# Designing a minibinder against a flavodoxin-like fold protein

The target was a flavodoxin-like fold domain-containing protein from *Streptomyces*, and the binder was a 94-residue minibinder. Every structure and every binding effect described here was predicted by computation, and none was measured.

Target sequence: MATLLHIDSSLFPGEASSSRSVTAAFRKSWEEQHPEGTVIYRDLAAAPVPHITADAWSAGYAAPSERTPEQSAAFAARVKLIEELEQANAVLIGAPMYNFSIPSTLKAWLDSVLLLGRTAGETPSAKGNA

Starting binder sequence: MSSSSVPFIFLGKLSGPSESFEEALEAARSQASDIRRRLREEHGLDVGIGVFALRSGSSFLAAYAMFNEVDPIELAEKAVEVMKDYDDFLDSES

In silico complex, binder last:
């Protein structure tokens, strides 16, 4: 069964946003091609992901048994987002440009879901390489 | 680039397992070259495609960020038609 993770990040609602119009067209075509498919939708403007914190960041590199309660709570929020990405067969991201870059809300989502050793490759060796 | 429009990024699952990000990027570049050719030949859409790979569990997702001043709605629709050959149908596991 196909699963699409559809993420919008435009600050502007509906038809005032060209990125939302384009992702809607892509999603409609995708759903036509995958009639039994599931879509997980996130609107990062309406429901932003919190900016990553030191607890959430550090928890990703600590053994589960070594996490403080604050680290564990912060990391659980990241895990929910990572699991959405992991179950998706495809990801559709609306990425309008603000100040020559992606929206800050999209960057916050990326900071939460990119984790070395799980979603973003191997953690570099600390021995002799730093 | 202020004149470029990249209103969306599509990440599709790569066919078969890859052993590294380097192998995933090579496969994604080959796939992107094929998608670009087909969009041009089948639909008259001449786009550039930027590629990166993202790990998703035991698999990799290839990201296709499409560029050029084509109609972005038409591009979105036709890209899905072409990319269908490279997504979950080809990666379907019994």
């Amino acid at each position: 069964m196909a699963t699409l993770l559809h993420i919008d990040s435009s600050l502007f609602p509906g038809e005032a946003s060209s990125s939302r119009s384009v992702t809607a067209a892509f999603r409609k075509s995708w759903e036509e091609q995958h009639p039994e498919g599931t879509v997980i939708y996130r609107d990062l403007a309406a429901a932003p992901v919190p900016h990553i914190t030191a607890d959430a960041w550090s928890a990703g590199y600590a053994a589960p048994s070594e996490r403080t309660p604050e680290q564990s709570a912060a990391f659980a929020a990241r895990v929910k987002l990572i699991e959405e990405l992991e179950q998706a067969n495809a990801v559709l991201i609306g990425a309008p440009m603000y100040n020559f870059s992606i929206p800050s809300t999209l960057k916050a989502w990326l900071d939460s879901v990119l984790l070395l050793g799980r979603t973003a490759g191997e953690t570099p060796s600390a021995k002799g390489n730093a | 680039m202020s004149s470029s429009s990249v209103p969306f990024i599509f990440l599709g699952k790569l066919s078969g397992p890859s052993e590294s990000f380097e192998e995933a990027l090579e496969a994604a570049r080959s796939q992107a070259s094929d998608i670009r050719r087909r969009l041009r030949e089948e639909h008259g859409l001449d786009v550039g495609i930027g590629v990166f790979a993202l790990r998703s569990g035991s698999s990799f997702l290839a990201a296709y960020a499409m560029f050029n001043e084509v109609d972005p709605i038409e591009l979105a629709e036709k890209a899905v038609e072409v990319m269908k050959d490279y997504d979950d149908f080809l990666d379907s596991e019994s």

## P7D, F8L, I73V and A79E

The first variant combined P7D and F8L, at the start of the binder's first strand, with I73V and A79E in its second helix. The predicted effect was negative, so the starting design remained the current lead. Neither protein could be placed reliably on the target, before or after the mutations. The contacts therefore offered no explanation, and none of the four mutations could be singled out.

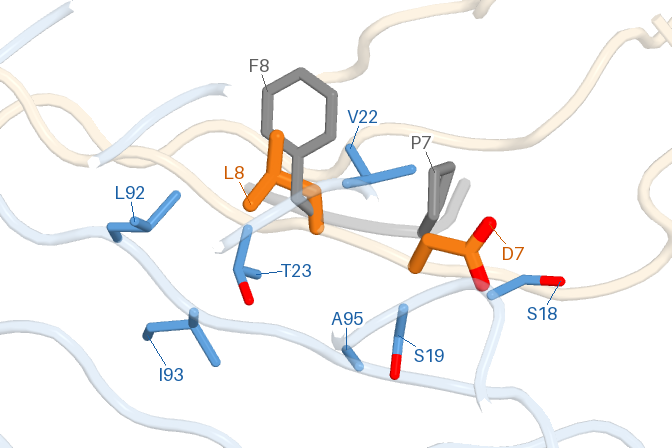
Binder mutations F8L and P7D in orange, with the old side chains in gray and target residues including S18, V22, L92 and A95 in blue. Dashes in these pictures mark polar contacts in a single prediction; the text follows the consensus of the predictions, so the two can differ.

## L11H and R55I

This variant placed histidine at position 11 in strand 1 and isoleucine at position 55 in strand 2. It ranked lower than the starting design in the predictions and was set aside. L11H exchanged a greasy side chain for a more polar one, while R55I removed a positive charge. With no trustworthy placement for either version, the model did not show which change mattered, or why.

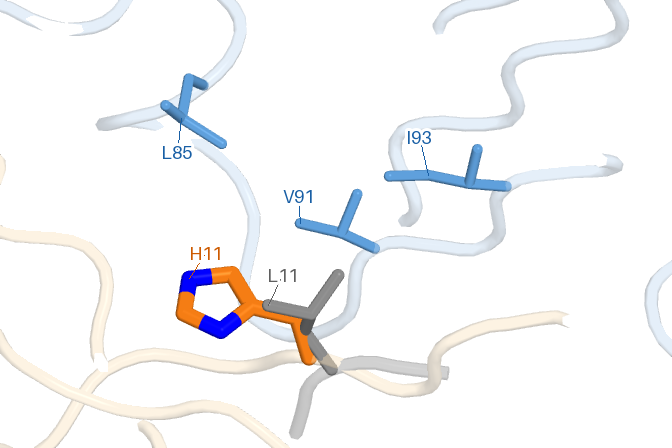
Binder mutation L11H, shown near the target's L85, V91 and I93.

## V6N, L11Y, E77K and K84S

Four mutations were made together: V6N in the loop before strand 1, L11Y within that strand, and E77K and K84S in helix 2. Computed binding was essentially unchanged, and the starting design stayed in place. The variant did settle into a defined position, with Y11 against the target's A90. N6, K77 and S84 made only glancing contact with the target's M97, S29 and Q33, respectively. Those light polar contacts may have added little, though the mutations were not separated.

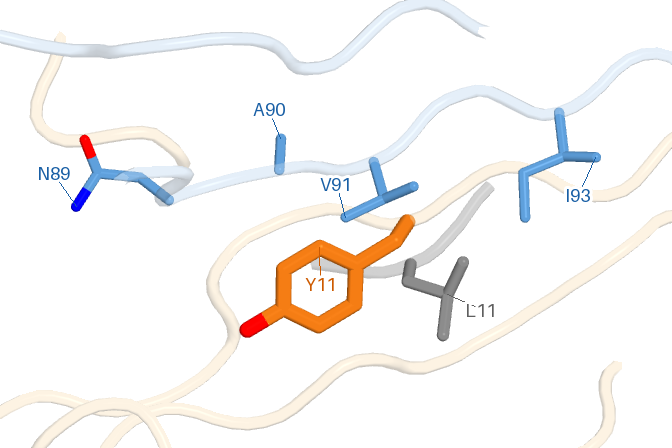
Binder mutation L11Y, shown with the target's N89, A90, V91 and I93.

## L11M, F60Y, E81Y and M83L

The next variant carried L11M in strand 1, F60Y in strand 3, and E81Y and M83L in helix 2. It was predicted to stabilize the complex by a large margin and became the current lead. M11 lay against the target's V91, and its backbone hydrogen-bonded with V91's backbone. Y81 rested on the target's Q33 and L83 on its F26, while Y60 had no lasting target contact. Nonpolar and aromatic surface facing the target may have helped, but the four mutations arrived together and none earned the credit alone.

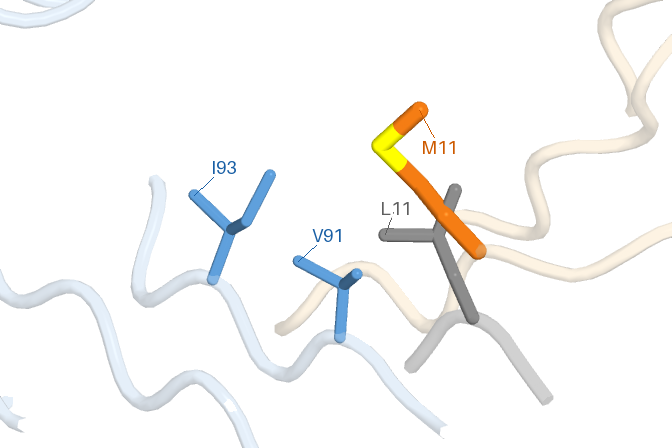
Binder mutation L11M, shown beside the target's V91 and I93.

## G12Q and L61M

This variant changed two strand positions, with G12Q in strand 1 and L61M in strand 3. Computed binding went up, and both mutations were carried forward. Neither original residue had held a steady target contact. Afterwards, Q12 brushed the target's N89 and A90, and M61 lay against A90. The binder also shifted: F10 now met the target's V91 and L92, and K84 met Q33, while F8 left L92. Methionine's nonpolar side chain plausibly suited A90, but the shift prevented a clean assignment.

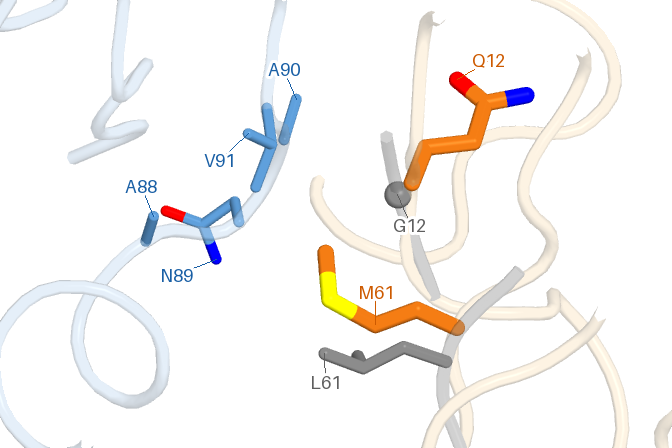
Binder mutations L61M and G12Q near the target's A88, N89, A90 and V91, with the old binder laid onto the new pose.

## F21L and A76I

F21L altered the binder's first helix, and A76I enlarged a small residue in its second. The variant was predicted to destabilize the complex strongly, so the current lead was kept. In that lead, A76 nestled against the target's V22, A25 and F26, whereas F21 only grazed G121. With both mutations present, the model lost a dependable placement. Isoleucine may have been too bulky for the space beside A25, although F21L could also have contributed.

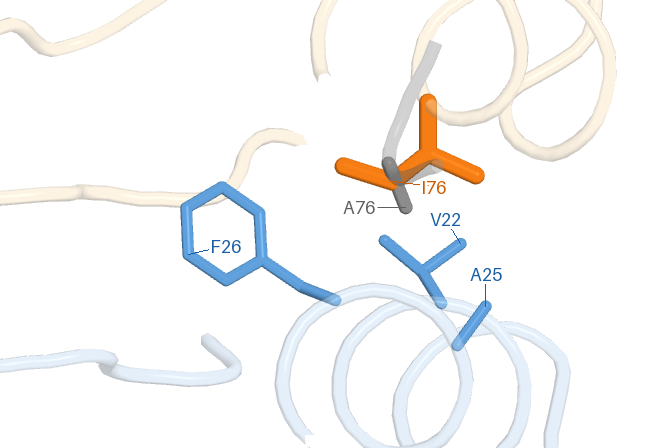
Binder mutation A76I, shown against the target's V22, A25 and F26.

## F10L, I73V, K84F and F89Y

This variant joined F10L in strand 1, I73V and K84F in helix 2, and F89Y in the loop that follows. Its predicted effect was strongly negative, and it was not kept. F10 had covered the target's F26, A90, V91 and L92; L10 retained only F26. V73 touched the target more lightly than I73 had, and Y89 lost F89's contacts with the target's M1, A2 and N89. F84 gained contact with the target's F26, W30, H34 and A90, yet this did not rescue the prediction. Smaller side chains at 10 and 73 probably covered less nonpolar surface.

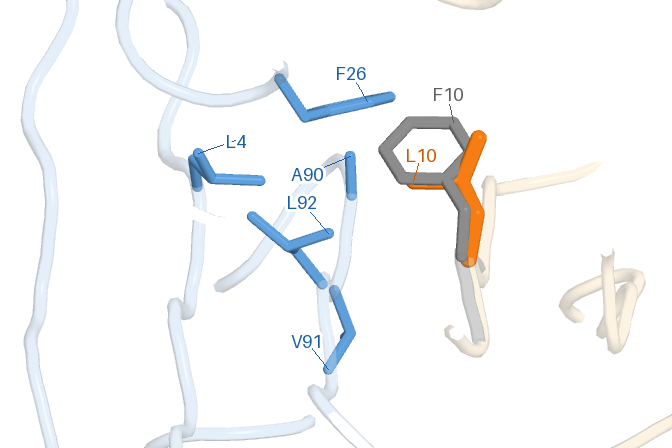
Binder mutation F10L, shown with the target's L4, F26, A90, V91 and L92.

## M11V and M61N

Here M11V shortened a side chain in strand 1, and M61N put a polar one in strand 3. The variant ranked far lower in the predictions, leaving the current lead unchanged. V11 kept the backbone hydrogen bond with the target's V91 but lost the side-chain contact. N61 gave up M61's contact with A90. Farther away, R55 lost both its contact and its backbone pairing with the target's T119. Reduced nonpolar contact at 11 and 61 was a likely factor, with the two effects unseparated.

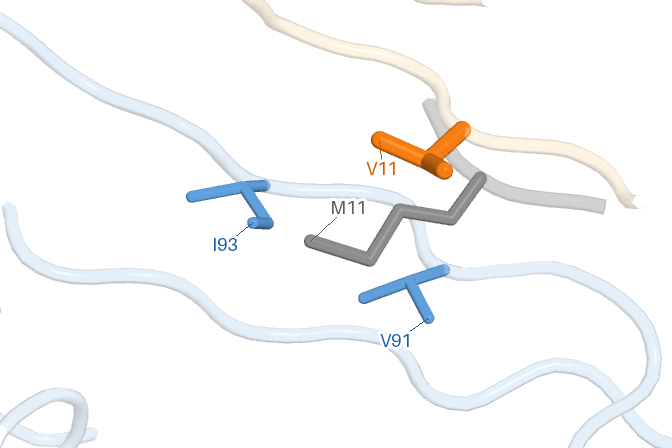
Binder mutation M11V, shown beside the target's V91 and I93.

## F8N, Q12Y, R55T and E77S

This variant combined F8N and Q12Y in strand 1, R55T in strand 2 and E77S in helix 2. Computed binding went down sharply, and the mutations were dropped. In the current lead, F8 lay against the target's V22 and F26. R55's side chain hydrogen-bonded to the backbone of G117 and R118, while its own backbone paired with T119. E77's backbone bonded to S29, and Q12 made only slight contact. No reliable placement survived the changes. Replacing aromatic F8 with polar asparagine plausibly hurt, but so might the loss of R55's long, charged side chain.

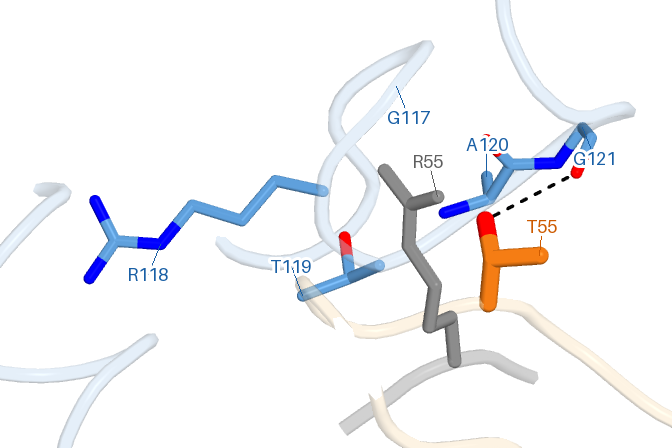
Binder mutation R55T, shown with the target's G117, R118, T119, A120 and G121.

## F10W and M11N

F10W and M11N changed neighboring residues in strand 1. Together they were predicted to destabilize the complex severely, and the current lead stood. W10 kept only the target's A90 from F10's broader set of contacts. N11 lost both the packing and the backbone bond at V91, merely grazing N89 instead. The binder moved, and V6 came away from the target's V22. Polar asparagine probably suited the surroundings of V91 poorly, but this variant alone could not separate it from F10W.

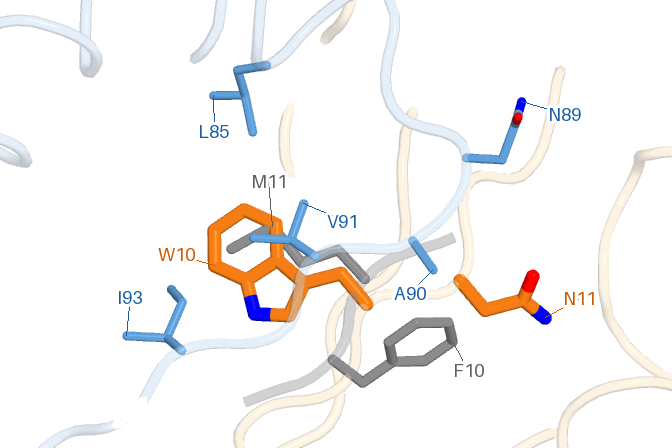
Binder mutations F10W and M11N near the target's L85, N89, A90, V91 and I93, with the old binder laid onto the new pose.

## V6A and F21Y

V6A trimmed the loop before strand 1, and F21Y added a hydroxyl group to an aromatic residue in helix 1. The predicted effect was neutral, so neither mutation was carried forward. V6 had rested against the target's S18, S19 and V22; A6 only skimmed S19 and V22. Y21 lost F21's faint contact with G121. Elsewhere, F8 gained L92 as F10 gave it up. Alanine's smaller side chain could explain the thinner contact at position 6, which apparently cost little in this combination.

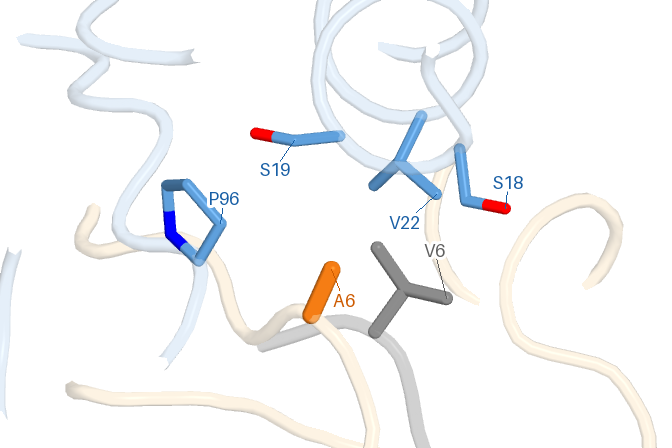
Binder mutation V6A, shown with the target's S18, S19, V22 and P96.

## M1I and D87T

This variant changed two loop positions near the ends of the binder, M1I and D87T. It ranked higher in the predictions and became the current lead. Curiously, both positions lost contact: the binder's M1 had lain against the target's F100, and D87 had brushed H34, but neither replacement held a steady contact. F89, unchanged itself, moved from the target's M1 to H34. The direct contacts did not explain the gain, nor did they show which mutation was responsible.

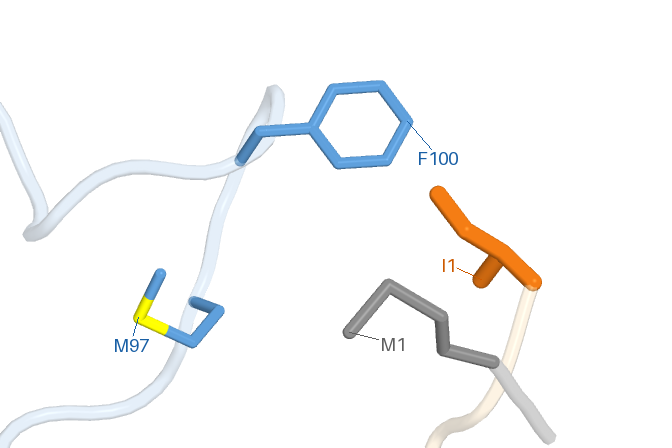
Binder mutation M1I, shown near the target's M97 and F100.

## F52S, Y81E, D85E and F89Y

Four mutations were tested together: F52S in strand 2, Y81E and D85E in helix 2, and F89Y in the following loop. The predicted effect was negative, and the current lead remained. Y81 had rested on the target's S29 and Q33 and hydrogen-bonded to E32; E81 kept none of this. Y89 likewise lost F89's contacts with H34, N89 and A90. Positions 52 and 85 had no steady target contact in either version. A negative charge at 81, close to the target's E32, was one plausible problem.

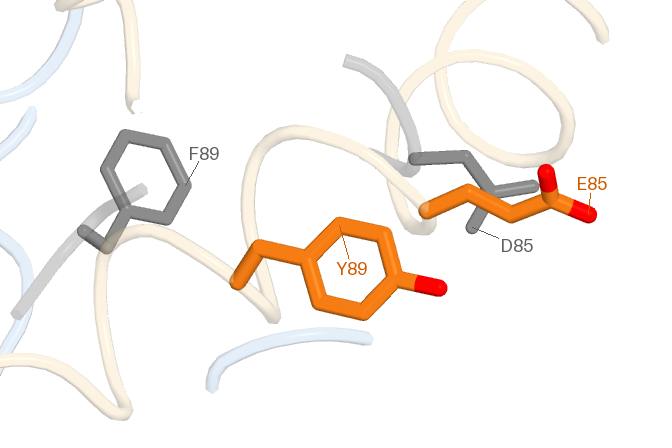
Binder mutations F89Y and D85E, with the old binder laid onto the new pose and no target residue close enough to be drawn.

## S20D and L54F

S20D placed a charge in a binder loop, and L54F enlarged a residue in strand 2. Computed binding went down, so both were discarded. S20 had lightly touched the target's E122, a contact D20 lost. F54 settled more fully against L85 than L54 had, but no longer touched T119. The added contact at L85 was evidently not enough to improve the prediction. Aspartate's negative charge may have been unwelcome near E122, though L54F was not tested separately.

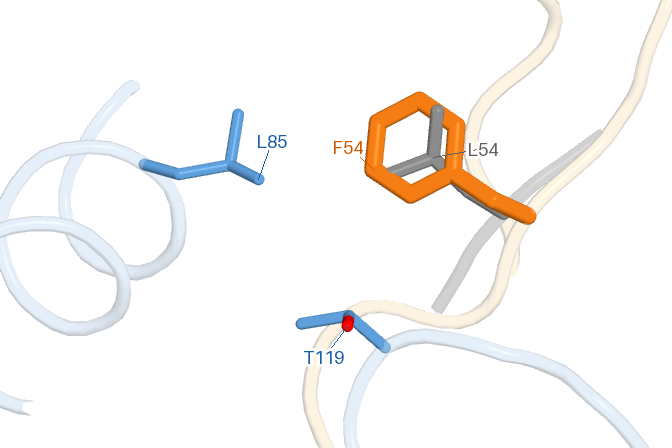
Binder mutation L54F, shown with the target's L85 and T119.

## A76W and L83Y

This variant introduced two larger aromatic residues into helix 2, A76W and L83Y. It was predicted to destabilize the complex strongly and was rejected. A76 had fitted against the target's V22, A25 and F26, and L83 against F26. Once both were changed, no dependable placement remained. Tryptophan's bulk at 76 was a reasonable suspect, in keeping with the earlier A76I result, but L83Y might have shared the blame.

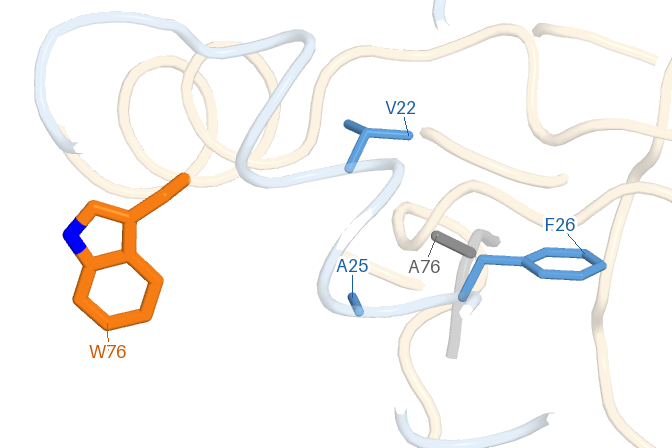
Binder mutation A76W near the target's V22, A25 and F26, with the variant laid onto the earlier design's pose.

## I1L, Q12S, I73M and A79S

I1L lay in the opening loop, Q12S in strand 1, and I73M and A79S in helix 2. The variant ranked lower in the predictions, and the current lead was retained. M73 still met the target's S21 and V22, and S12 still grazed N89 and A90. S79, however, touched F26 more weakly than A79 had. F10 also lost contact with V91 and L92, and Y81 with S29. A polar serine facing F26 may have been unfavorable, but the wider losses had no clear single source.

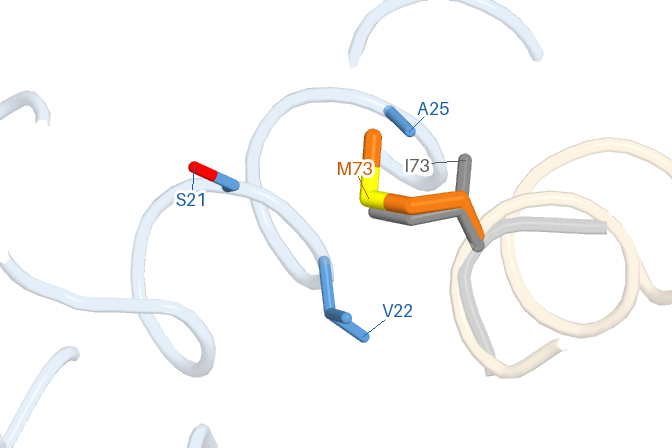
Binder mutation I73M, shown with the target's S21, V22 and A25.

## F10W and F89H

F10W returned in strand 1, this time with F89H in the loop after helix 2. Computed binding stayed about level, so the current lead was not replaced. W10 kept all of F10's contacts and added the target's L4 and W30. H89 lost F89's contacts with H34, N89 and A90, although L90 now met N89. Tryptophan's broad aromatic surface may have offset the loss at 89. The result also made M11N the likelier culprit in the earlier F10W pairing.

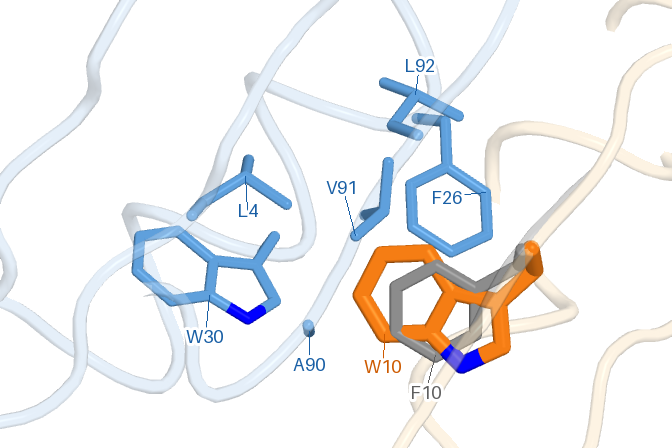
Binder mutation F10W, shown with the target's L4, F26, W30, A90, V91 and L92.

## R55Q and A76M

The last variant paired R55Q in strand 2 with A76M in helix 2. The predicted effect was strongly negative, and neither mutation was kept. R55 had packed against the target's T119 and paired with it through the backbone; A76 had lain against V22, A25 and F26. The altered binder had no dependable placement. Methionine's extra size at 76 fitted the pattern seen with isoleucine and tryptophan, while the loss of R55's charge was another possible cause.

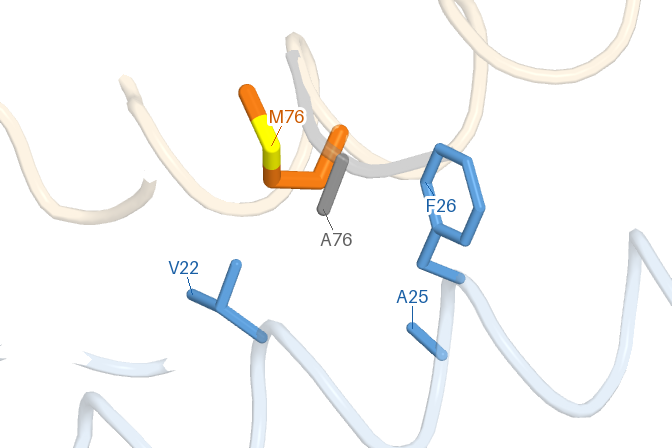
Binder mutation A76M, shown with the target's V22, A25 and F26.

## The overall best design

The variant that added M1I and D87T was the overall best. It also carried L11M, G12Q, F60Y, L61M, E81Y, M83L, and its predicted binding was far better than the starting design's.

Final binder sequence: ISSSSVPFIFMQKLSGPSESFEEALEAARSQASDIRRRLREEHGLDVGIGVFALRSGSSYMAAYAMFNEVDPIELAEKAVYVLKDYTDFLDSES

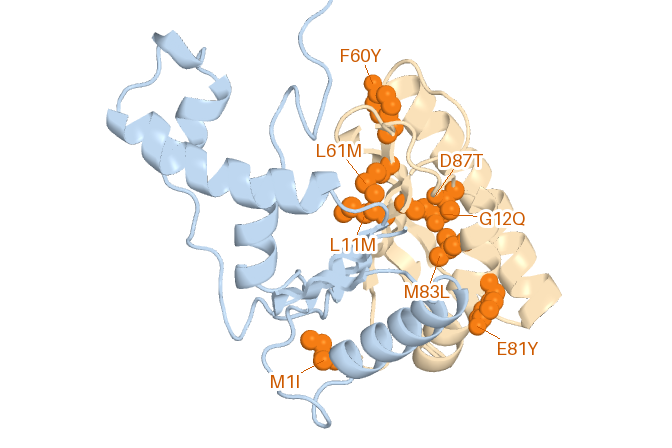
The whole final complex, with the target in pale blue, the binder in pale orange and the side chains that differ from the start as orange spheres.

## What this target wanted from a binder

The predictions favored a nonpolar first strand aligned with the target's own strand. F8 covered V22, F26 and L92, while F10 covered F26, A90, V91 and L92. Position 10 appeared to accept tryptophan as well as phenylalanine, but leucine coincided with a large loss. At 11, methionine was the best-supported choice; valine and asparagine both appeared in much weaker variants, always with a partner mutation. Backbone hydrogen bonds from I9, M11 and K13 to the target's I93, V91 and N89 completed this edge, so it had to remain a well-formed strand.

In helix 2, the clearest advice was to keep position 76 small. Isoleucine, tryptophan and methionine each coincided with a lost placement, although never as lone mutations. Nonpolar L83 suited F26, and aromatic Y81 suited the area around S29, E32 and Q33 better than glutamate appeared to. I73 and A79 were also best left alone, with the evidence again coming from combinations.

At the other edge, the predictions favored keeping R55, whose backbone paired with T119. F89 offered useful contact with H34, N89 and A90, but its loss seemed tolerable when F10W was present. Polar replacements on the nonpolar strand, bulk at 76 and added negative charge near E32 or E122 were the main things to avoid. Extra contact alone was no guarantee of a better prediction, as K84F and L54F showed within their combinations.